# Reading an antibody interface on a YkuS family protein

The most distinctive residue at this site is a loop aspartate, which the starting antibody surrounds with arginine, lysine and tyrosine. It belongs to the target, a YkuS family protein from Natranaerobiales, and the binder is an antibody Fv. All structures and binding outcomes here are computed predictions, with nothing measured at the bench.

Target: MKKVALEEELNFLRETLRENGYTPVSIDTDDMVSAAIITGRDENMMNIQDVEQAVPVIDARGMDERQIIQELDNRIS

Starting Fv: VH: EVQLVESGGGLIQPGGSLRLSCAASGFRIILFPMSWVRQAPGKGLEWVSVISSSGATAYADSVKGRFTISRDNSKNTLYLQMSSLRAEDTAVYYCARLRTTPKDYWGQGTMVTVSS VL: DIQMTQSPFTLSASVGDRVTITCRASQSIGSYLNWYQQKPGKAPKLLIYAATNLRSGVPSRFSGSESGTDFTLTISSLQPEDFATYYCQQLYNAPLTFGQGTKVEIK

Predicted starting complex, target first:
Amino acid sequence: MKKVALEEELNFLRETLRENGYTPVSIDTDDMVSAAIITGRDENMMNIQDVEQAVPVIDARGMDERQIIQELDNRIS
Amino acid sequence: EVQLVESGGGLIQPGGSLRLSCAASGFRIILFPMSWVRQAPGKGLEWVSVISSSGATAYADSVKGRFTISRDNSKNTLYLQMSSLRAEDTAVYYCARLRTTPKDYWGQGTMVTVSS
Amino acid sequence: DIQMTQSPFTLSASVGDRVTITCRASQSIGSYLNWYQQKPGKAPKLLIYAATNLRSGVPSRFSGSESGTDFTLTISSLQPEDFATYYCQQLYNAPLTFGQGTKVEIK
Repeated sequence: MKKVALEEELNFLRETLRENGYTPVSIDTDDMVSAAIITGRDENMMNIQDVEQAVPVIDARGMDERQIIQELDNRIS
Repeated sequence: EVQLVESGGGLIQPGGSLRLSCAASGFRIILFPMSWVRQAPGKGLEWVSVISSSGATAYADSVKGRFTISRDNSKNTLYLQMSSLRAEDTAVYYCARLRTTPKDYWGQGTMVTVSS
Repeated sequence: DIQMTQSPFTLSASVGDRVTITCRASQSIGSYLNWYQQKPGKAPKLLIYAATNLRSGVPSRFSGSESGTDFTLTISSLQPEDFATYYCQQLYNAPLTFGQGTKVEIK
């Protein structure tokens, strides 16, 4: 089972993640994770050019649950 | 419990090199932007560098070309490679997870002294 | 780069006083601003995140406000433990600049 780190504000997604074969864990975890889902607050507007990520970090802003699951499936399924 | 523990500080001559380490526990550093912040004795806080979750980096102008931020995700450790050190680099260096959420974290700091 | 102009640099006050510290950003930064308290020999401690939000465990006498590019930290009734240095920091764009600091001292 692939572990997905999740910010507290997004805890409403936990059951959906489990239903789609993912194991939700806290964003503040010692566990190795396959991806993280965040609200994007801290990543907004930084003057840093993105590069390809080894562990995807998905910004949930403006996405519904289906879009979030699709992005996870695309990136780590 | 989240902890950030810096190490590698010490006394070094001008022009020398030093690598600082920051061991993290309680979260995976690959998931967050991680920063170095320094404070010269009796002076204010100065942001030094960040590495984003995607691995992108940025530097303060005062250290560009001399300092390199990096991480080893398997060891959950952040690094600052410092070269061409100058007297004005003398400071306590903090490792920090800086966020606009209540869950920022700072290490205790490690002292770097650059002196003849 | 975004400059953070913090004032005053030093503030003398008595216990019970209302204290106001300001930071002005050189351009719009939204609410991407933190306020920290620092005591000698210690790492900074977050008080206010995202300009106005009080961190859990921080006394309610601390508050933050914003208007455009002007940001204010207020201590409504200064206590003995509040004598410290205060910093703002913008987290909108790298370099993630700090204000110069405000040292709050006993009058």

HC and LC mark the antibody's heavy and light chains, and residues without either label belong to the target. Numbering runs sequentially along each chain. Each variant is built on and compared with the working design, meaning the best one so far.

## CDR-L3 and the heavy-chain contacts with the acidic loops

LC L91E puts a carboxylate in CDR-L3, where the leucine only grazes N44. From the prediction, it seems that this variant binds about as strongly as the working design, so the leucine stays. The glutamate brushes R41 and M45 without forming a salt bridge, which may be why it adds nothing. The bridges from HC R99 to E7 and HC K103 to D28 disappear at no evident net cost.

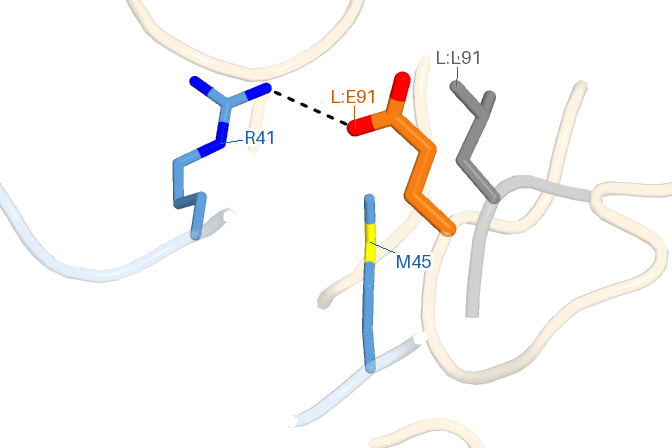
LC L91E near R41 and M45, with the old side chain gray, the new one orange and target residues blue. Each close-up shows one of several predicted models, with close polar atoms joined by dashes; the discussion ignores those that don't recur across predictions.

HC R28T comes paired with LC A94G. The CDR-H1 arginine lies against D30 and D31 and shares a backbone hydrogen bond with T29, while the CDR-L3 alanine has no steady contact. The predicted binding outlook is likely negative, and neither is kept. The complex has no reliable pose. Removing a positive charge beside aspartates is a plausible cause, though this variant cannot separate the mutations.

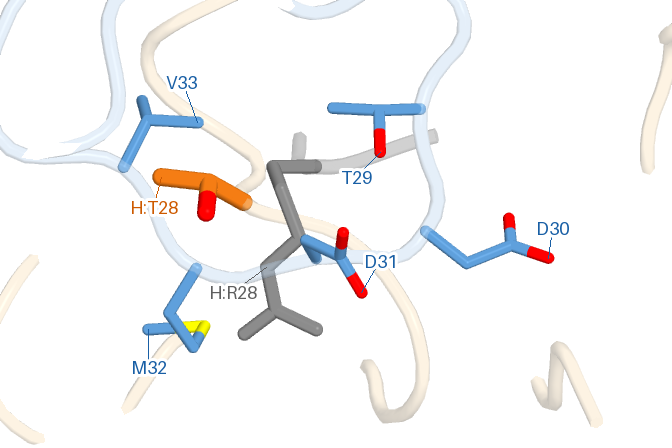
HC R28T with the target stretch from T29 to V33.

HC R28N and HC R99N replace that same arginine and one in CDR-H3 that forms salt bridges with E7 and D42. Swap in both asparagines and the Fv ends up a weaker predicted binder, so the arginines remain. Its placement on the target is uncertain, but short, neutral amides probably lack the reach and charge that suit these acidic loops.

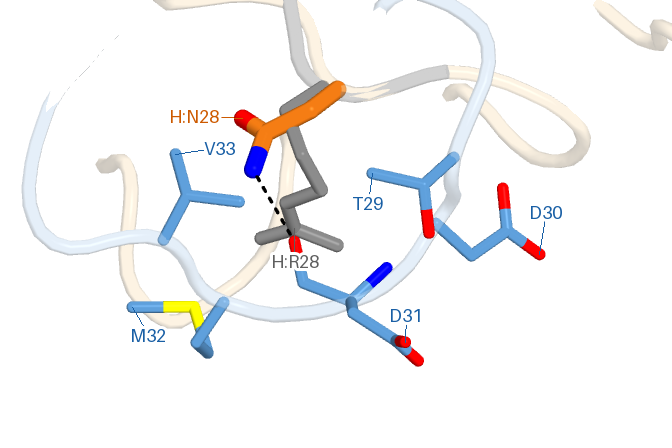
HC R28N beside target T29, D30 and D31.

HC P33V changes a CDR-H1 proline that lightly touches E43. It may leave the binder about as potent as the working design, going by the prediction, and is not carried forward. The valine skims M45 and M46, apparently trading one marginal contact for another. Hydrogen bonds from HC Y105 to D28 and LC Y32 to N44 also drop out.

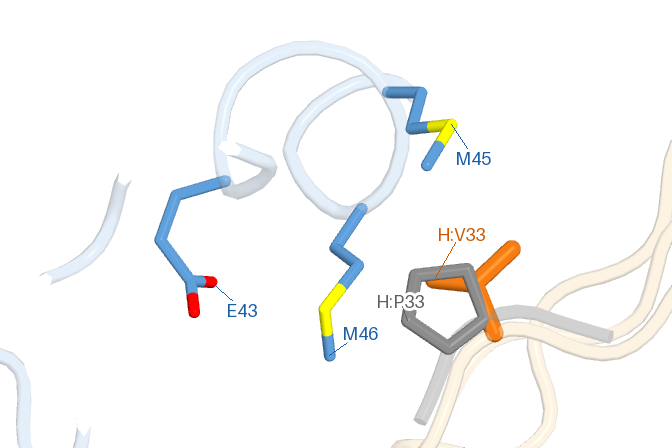
HC P33V with target E43, M45 and M46.

HC R99H alters only the arginine that pairs with E7 and D42. The predicted call is reduced binding, and the arginine stays. There is no dependable pose to inspect. Histidine is shorter and mostly uncharged at neutral pH, so it is probably a poor partner for those carboxylates.

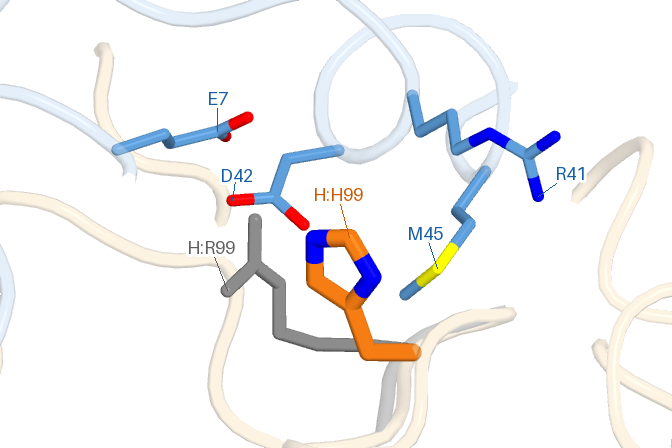
HC R99H among target E7, R41, D42 and M45.

## The hydrophobic patch and its charged border

HC S52T adds a methyl group to a CDR-H2 serine with no stable target contact. The variant seems, as modelled, to bind about as strongly as the working design, which keeps its serine. The threonine just reaches I48, presumably burying too little surface to matter.

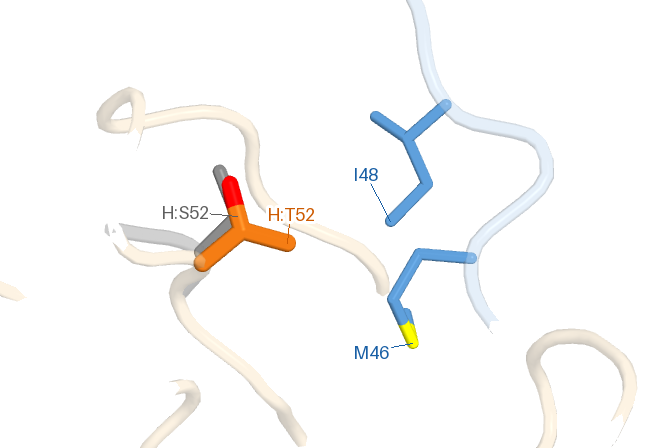
HC S52T near target M46 and I48.

HC F32L replaces a CDR-H1 aromatic ring resting on I27 with a smaller, branched side chain. The computed binding outlook is likely positive, and this becomes the working design. Leucine keeps the I27 contact, while HC L31 now also reaches I27 and HC V2 meets D28. HC R28 loses its T29 and D31 contacts, and LC Y32 its hydrogen bond to N44. The smaller residue may let the loop settle more comfortably around I27.

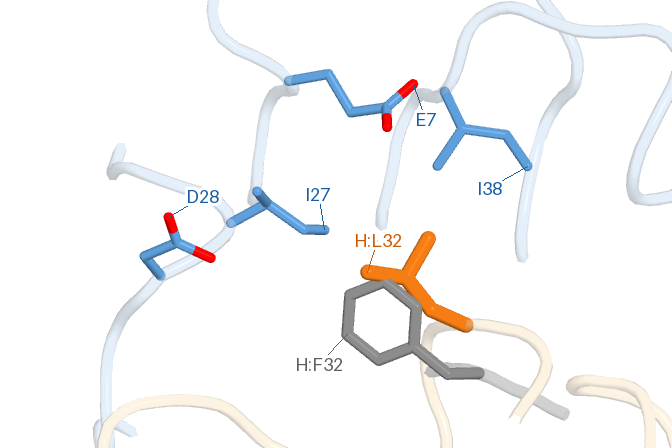
HC F32L with target E7, I27, D28 and I38.

HC L31W enlarges the neighboring leucine, which nestles among I27, V33, A36 and V55. Put tryptophan there and the Fv comes out weaker in the prediction, so leucine is retained. No convincing bound arrangement emerges. The likely problem is size, since a hollow that fits leucine need not accept a rigid indole.

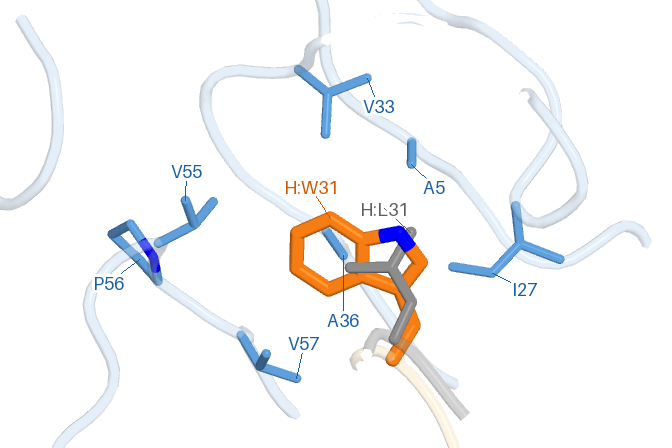
HC L31W amid target A5, I27, V33, A36, V55 and V57.

HC Y105E replaces a CDR-H3 tyrosine that hydrogen-bonds to D28. The prediction is that this may render the binder less potent, and it is dropped. Glutamate finds no steady partner, and HC S53 loses its hydrogen bond to E43. Since the HC P33V variant loses the tyrosine's bond without penalty, the trouble may be the missing ring or the added negative charge near D28.

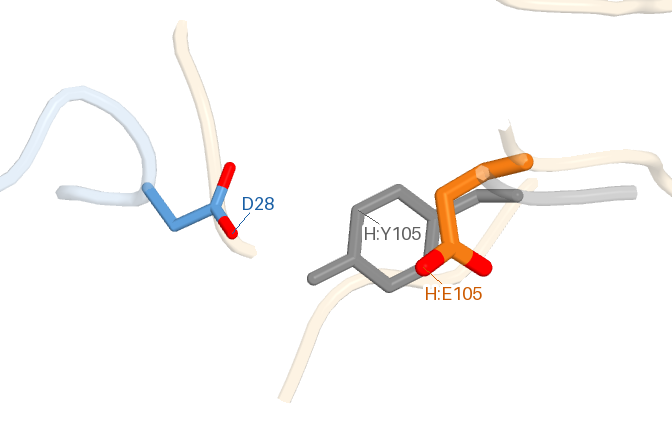
HC Y105E beside target D28.

HC I30L and HC R99K are both conservative mutations. The CDR-H1 isoleucine now only grazes V55, while the arginine pairs with E7, lies against D42 and hydrogen-bonds to the T39 backbone. The predicted call is a large reduction in binding, and both are discarded. The Fv cannot be placed with confidence. Together with the histidine result, this suggests a need for arginine's broad, hydrogen-bonding guanidinium, although HC I30L could share the blame.

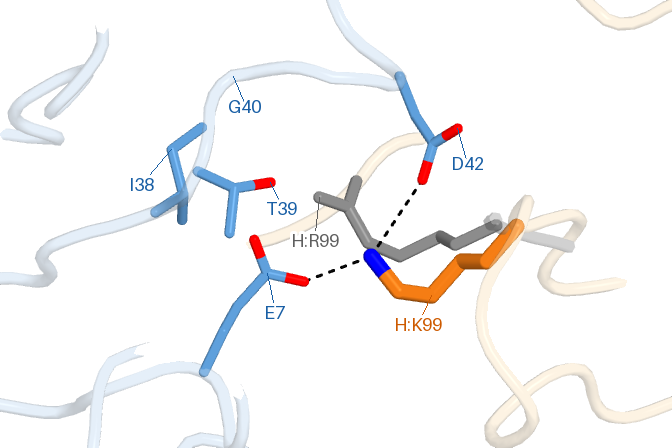
HC R99K with target E7, I38, T39, G40 and D42.

## Around the R41 to M46 loop

HC I29V in CDR-H1 and LC S31N in CDR-L1 change residues that have no persistent target contact. It seems from the prediction that this variant binds more strongly, and it becomes the working design. The asparagine hydrogen-bonds to R41. The valine still has no steady contact, but nearby HC L32 gains I38, HC P33 meets E43 and HC R28 bonds to the D30 backbone, while some packing on D28 and D42 is lost. The longer polar side chain, a resettled CDR-H1 or both could be responsible.

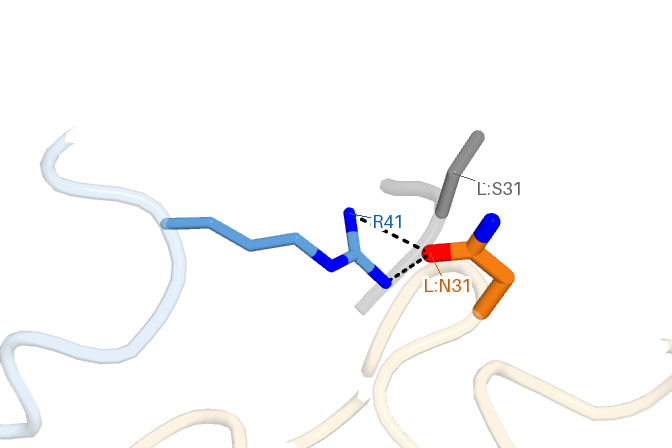
LC S31N beside target R41.

HC R28K and LC N93K introduce lysines where the arginine contacts D30 and the CDR-L3 asparagine leans on M46. The modelled binding outlook is likely negative, so neither is adopted. HC K28 reproduces the D30 contacts, whereas LC K93 merely brushes M45. HC L31 also loses V33 amid other packing shifts. A charge beside the methionines may be unwelcome, but its effect is not isolated.

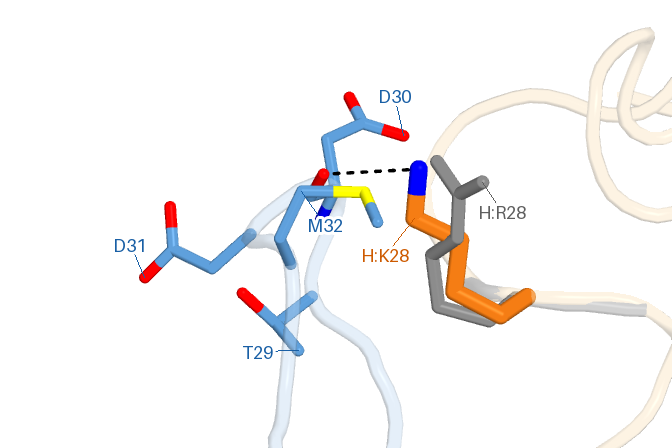
HC R28K with target T29, D30, D31 and M32.

LC A94G now appears alone, removing a methyl group from a residue that skims N44 and M45. Swap in glycine and the Fv is expected to bind much like the working design, which keeps alanine. The light contacts vanish, so they probably contribute little. This points toward HC R28T as the liability in the earlier pair, though the background has since changed.

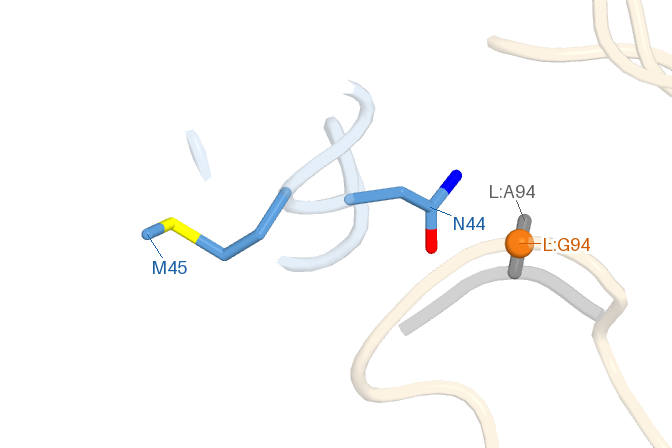
LC A94G near target N44 and M45.

HC T100F replaces a CDR-H3 threonine that hydrogen-bonds to R41 and D42, with a backbone bond to D42 as well. As computed, it may make the binder less potent, and threonine stays. Of those bonds, only the backbone one survives, and contacts with D28 and I38 are lost elsewhere. New packing against D42 apparently cannot replace what a small hydroxyl offers this polar loop.

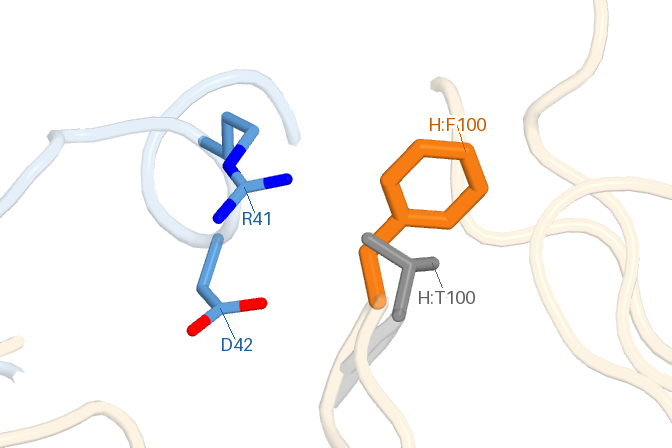
HC T100F with target R41 and D42.

HC P33R and LC N93H change the proline resting on E43 and the asparagine against M46. The predicted call is essentially no change in binding, and the pair is not kept. Arginine forms a salt bridge with D42 and bonds to its backbone, while histidine covers M45 and M46. Hydrogen bonds to Q53 appear as contacts with D28 and I38 go, so gains and losses may cancel.

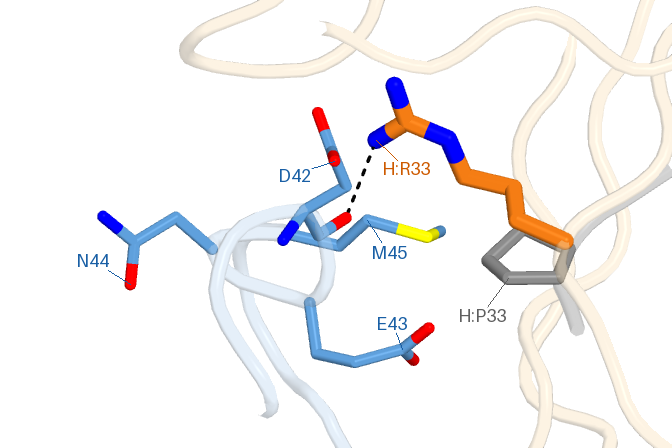
HC P33R alongside target D42, E43, N44 and M45.

HC T101D and LC N93S change a CDR-H3 threonine at the fringe of E9 and D42, and again the asparagine on M46. This variant seems to bind more strongly in the prediction and takes over as the working design. LC S93 and LC Y92 both settle against M45, framework residue HC R71 bonds to Q53, and HC R28 regains D31, while some D28 and I38 contacts go. The aspartate sits near E7, E9 and D42, where repulsion would be expected, so its contacts do not explain the gain. A closer fit around M45 might, but neither mutation is tested alone.

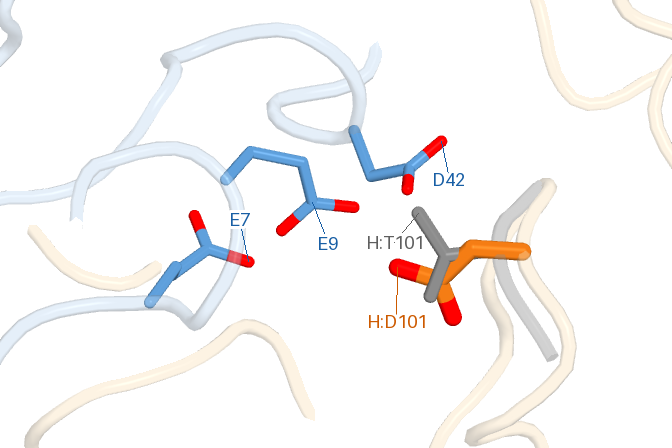
HC T101D near target E7, E9 and D42.

HC S53A and LC S93D replace a CDR-H2 serine that bonds to E43 and touches V57, and the serine lying against M45. The predicted binding outlook is likely negative by a wide margin, and both serines stay. Alanine keeps V57 and bonds to E43 and Q53 through its backbone. The aspartate only skims N44, M45 and M46, while LC Y92 loses M45 and LC L91 loses its backbone bond to N44. As with lysine there, charge may unsettle CDR-L3, although the missing HC hydroxyl could also contribute.

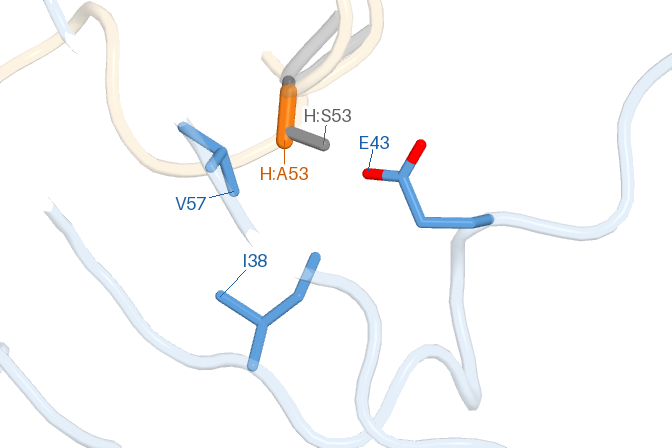
HC S53A with target I38, E43 and V57.

## What this surface wants from a binder

The best design overall carries HC I29V, HC F32L, HC T101D, LC S31N and LC N93S. It is predicted to bind far better than the starting Fv, with a confidently modelled interface.

Final Fv: VH: EVQLVESGGGLIQPGGSLRLSCAASGFRVILLPMSWVRQAPGKGLEWVSVISSSGATAYADSVKGRFTISRDNSKNTLYLQMSSLRAEDTAVYYCARLRTDPKDYWGQGTMVTVSS VL: DIQMTQSPFTLSASVGDRVTITCRASQSIGNYLNWYQQKPGKAPKLLIYAATNLRSGVPSRFSGSESGTDFTLTISSLQPEDFATYYCQQLYSAPLTFGQGTKVEIK

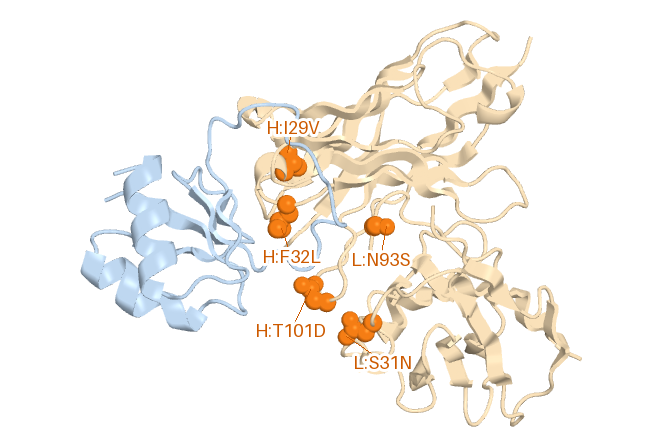
The whole final complex, with the target pale blue, the binder pale orange and side chains that differ from the start as orange spheres.

The predictions favor basic CDR-H3 residues facing the target's acids: HC R97 at D28, HC K103 at E8 and D28, and HC R99 at E7 and D42. Every variant replacing HC R99 or HC R28 fares worse, though HC R28 is never changed alone. Charge matching has limits, as the best design includes HC D101 among acids.

On the hydrophobic patch around I27, V33 and A36, they favor medium-sized aliphatic side chains, with leucine preferred to tryptophan at HC 31 and to phenylalanine at HC 32. Along R41 to E43, the favored design offers compact hydrogen-bonding groups in HC T100, HC S53 and LC N31, and beside M45 it has a small, uncharged residue at LC 93.

The predictions argue against phenylalanine at HC 100, glutamate at HC 105 and, more tentatively because those mutations come in pairs, a charge of either sign at LC 93.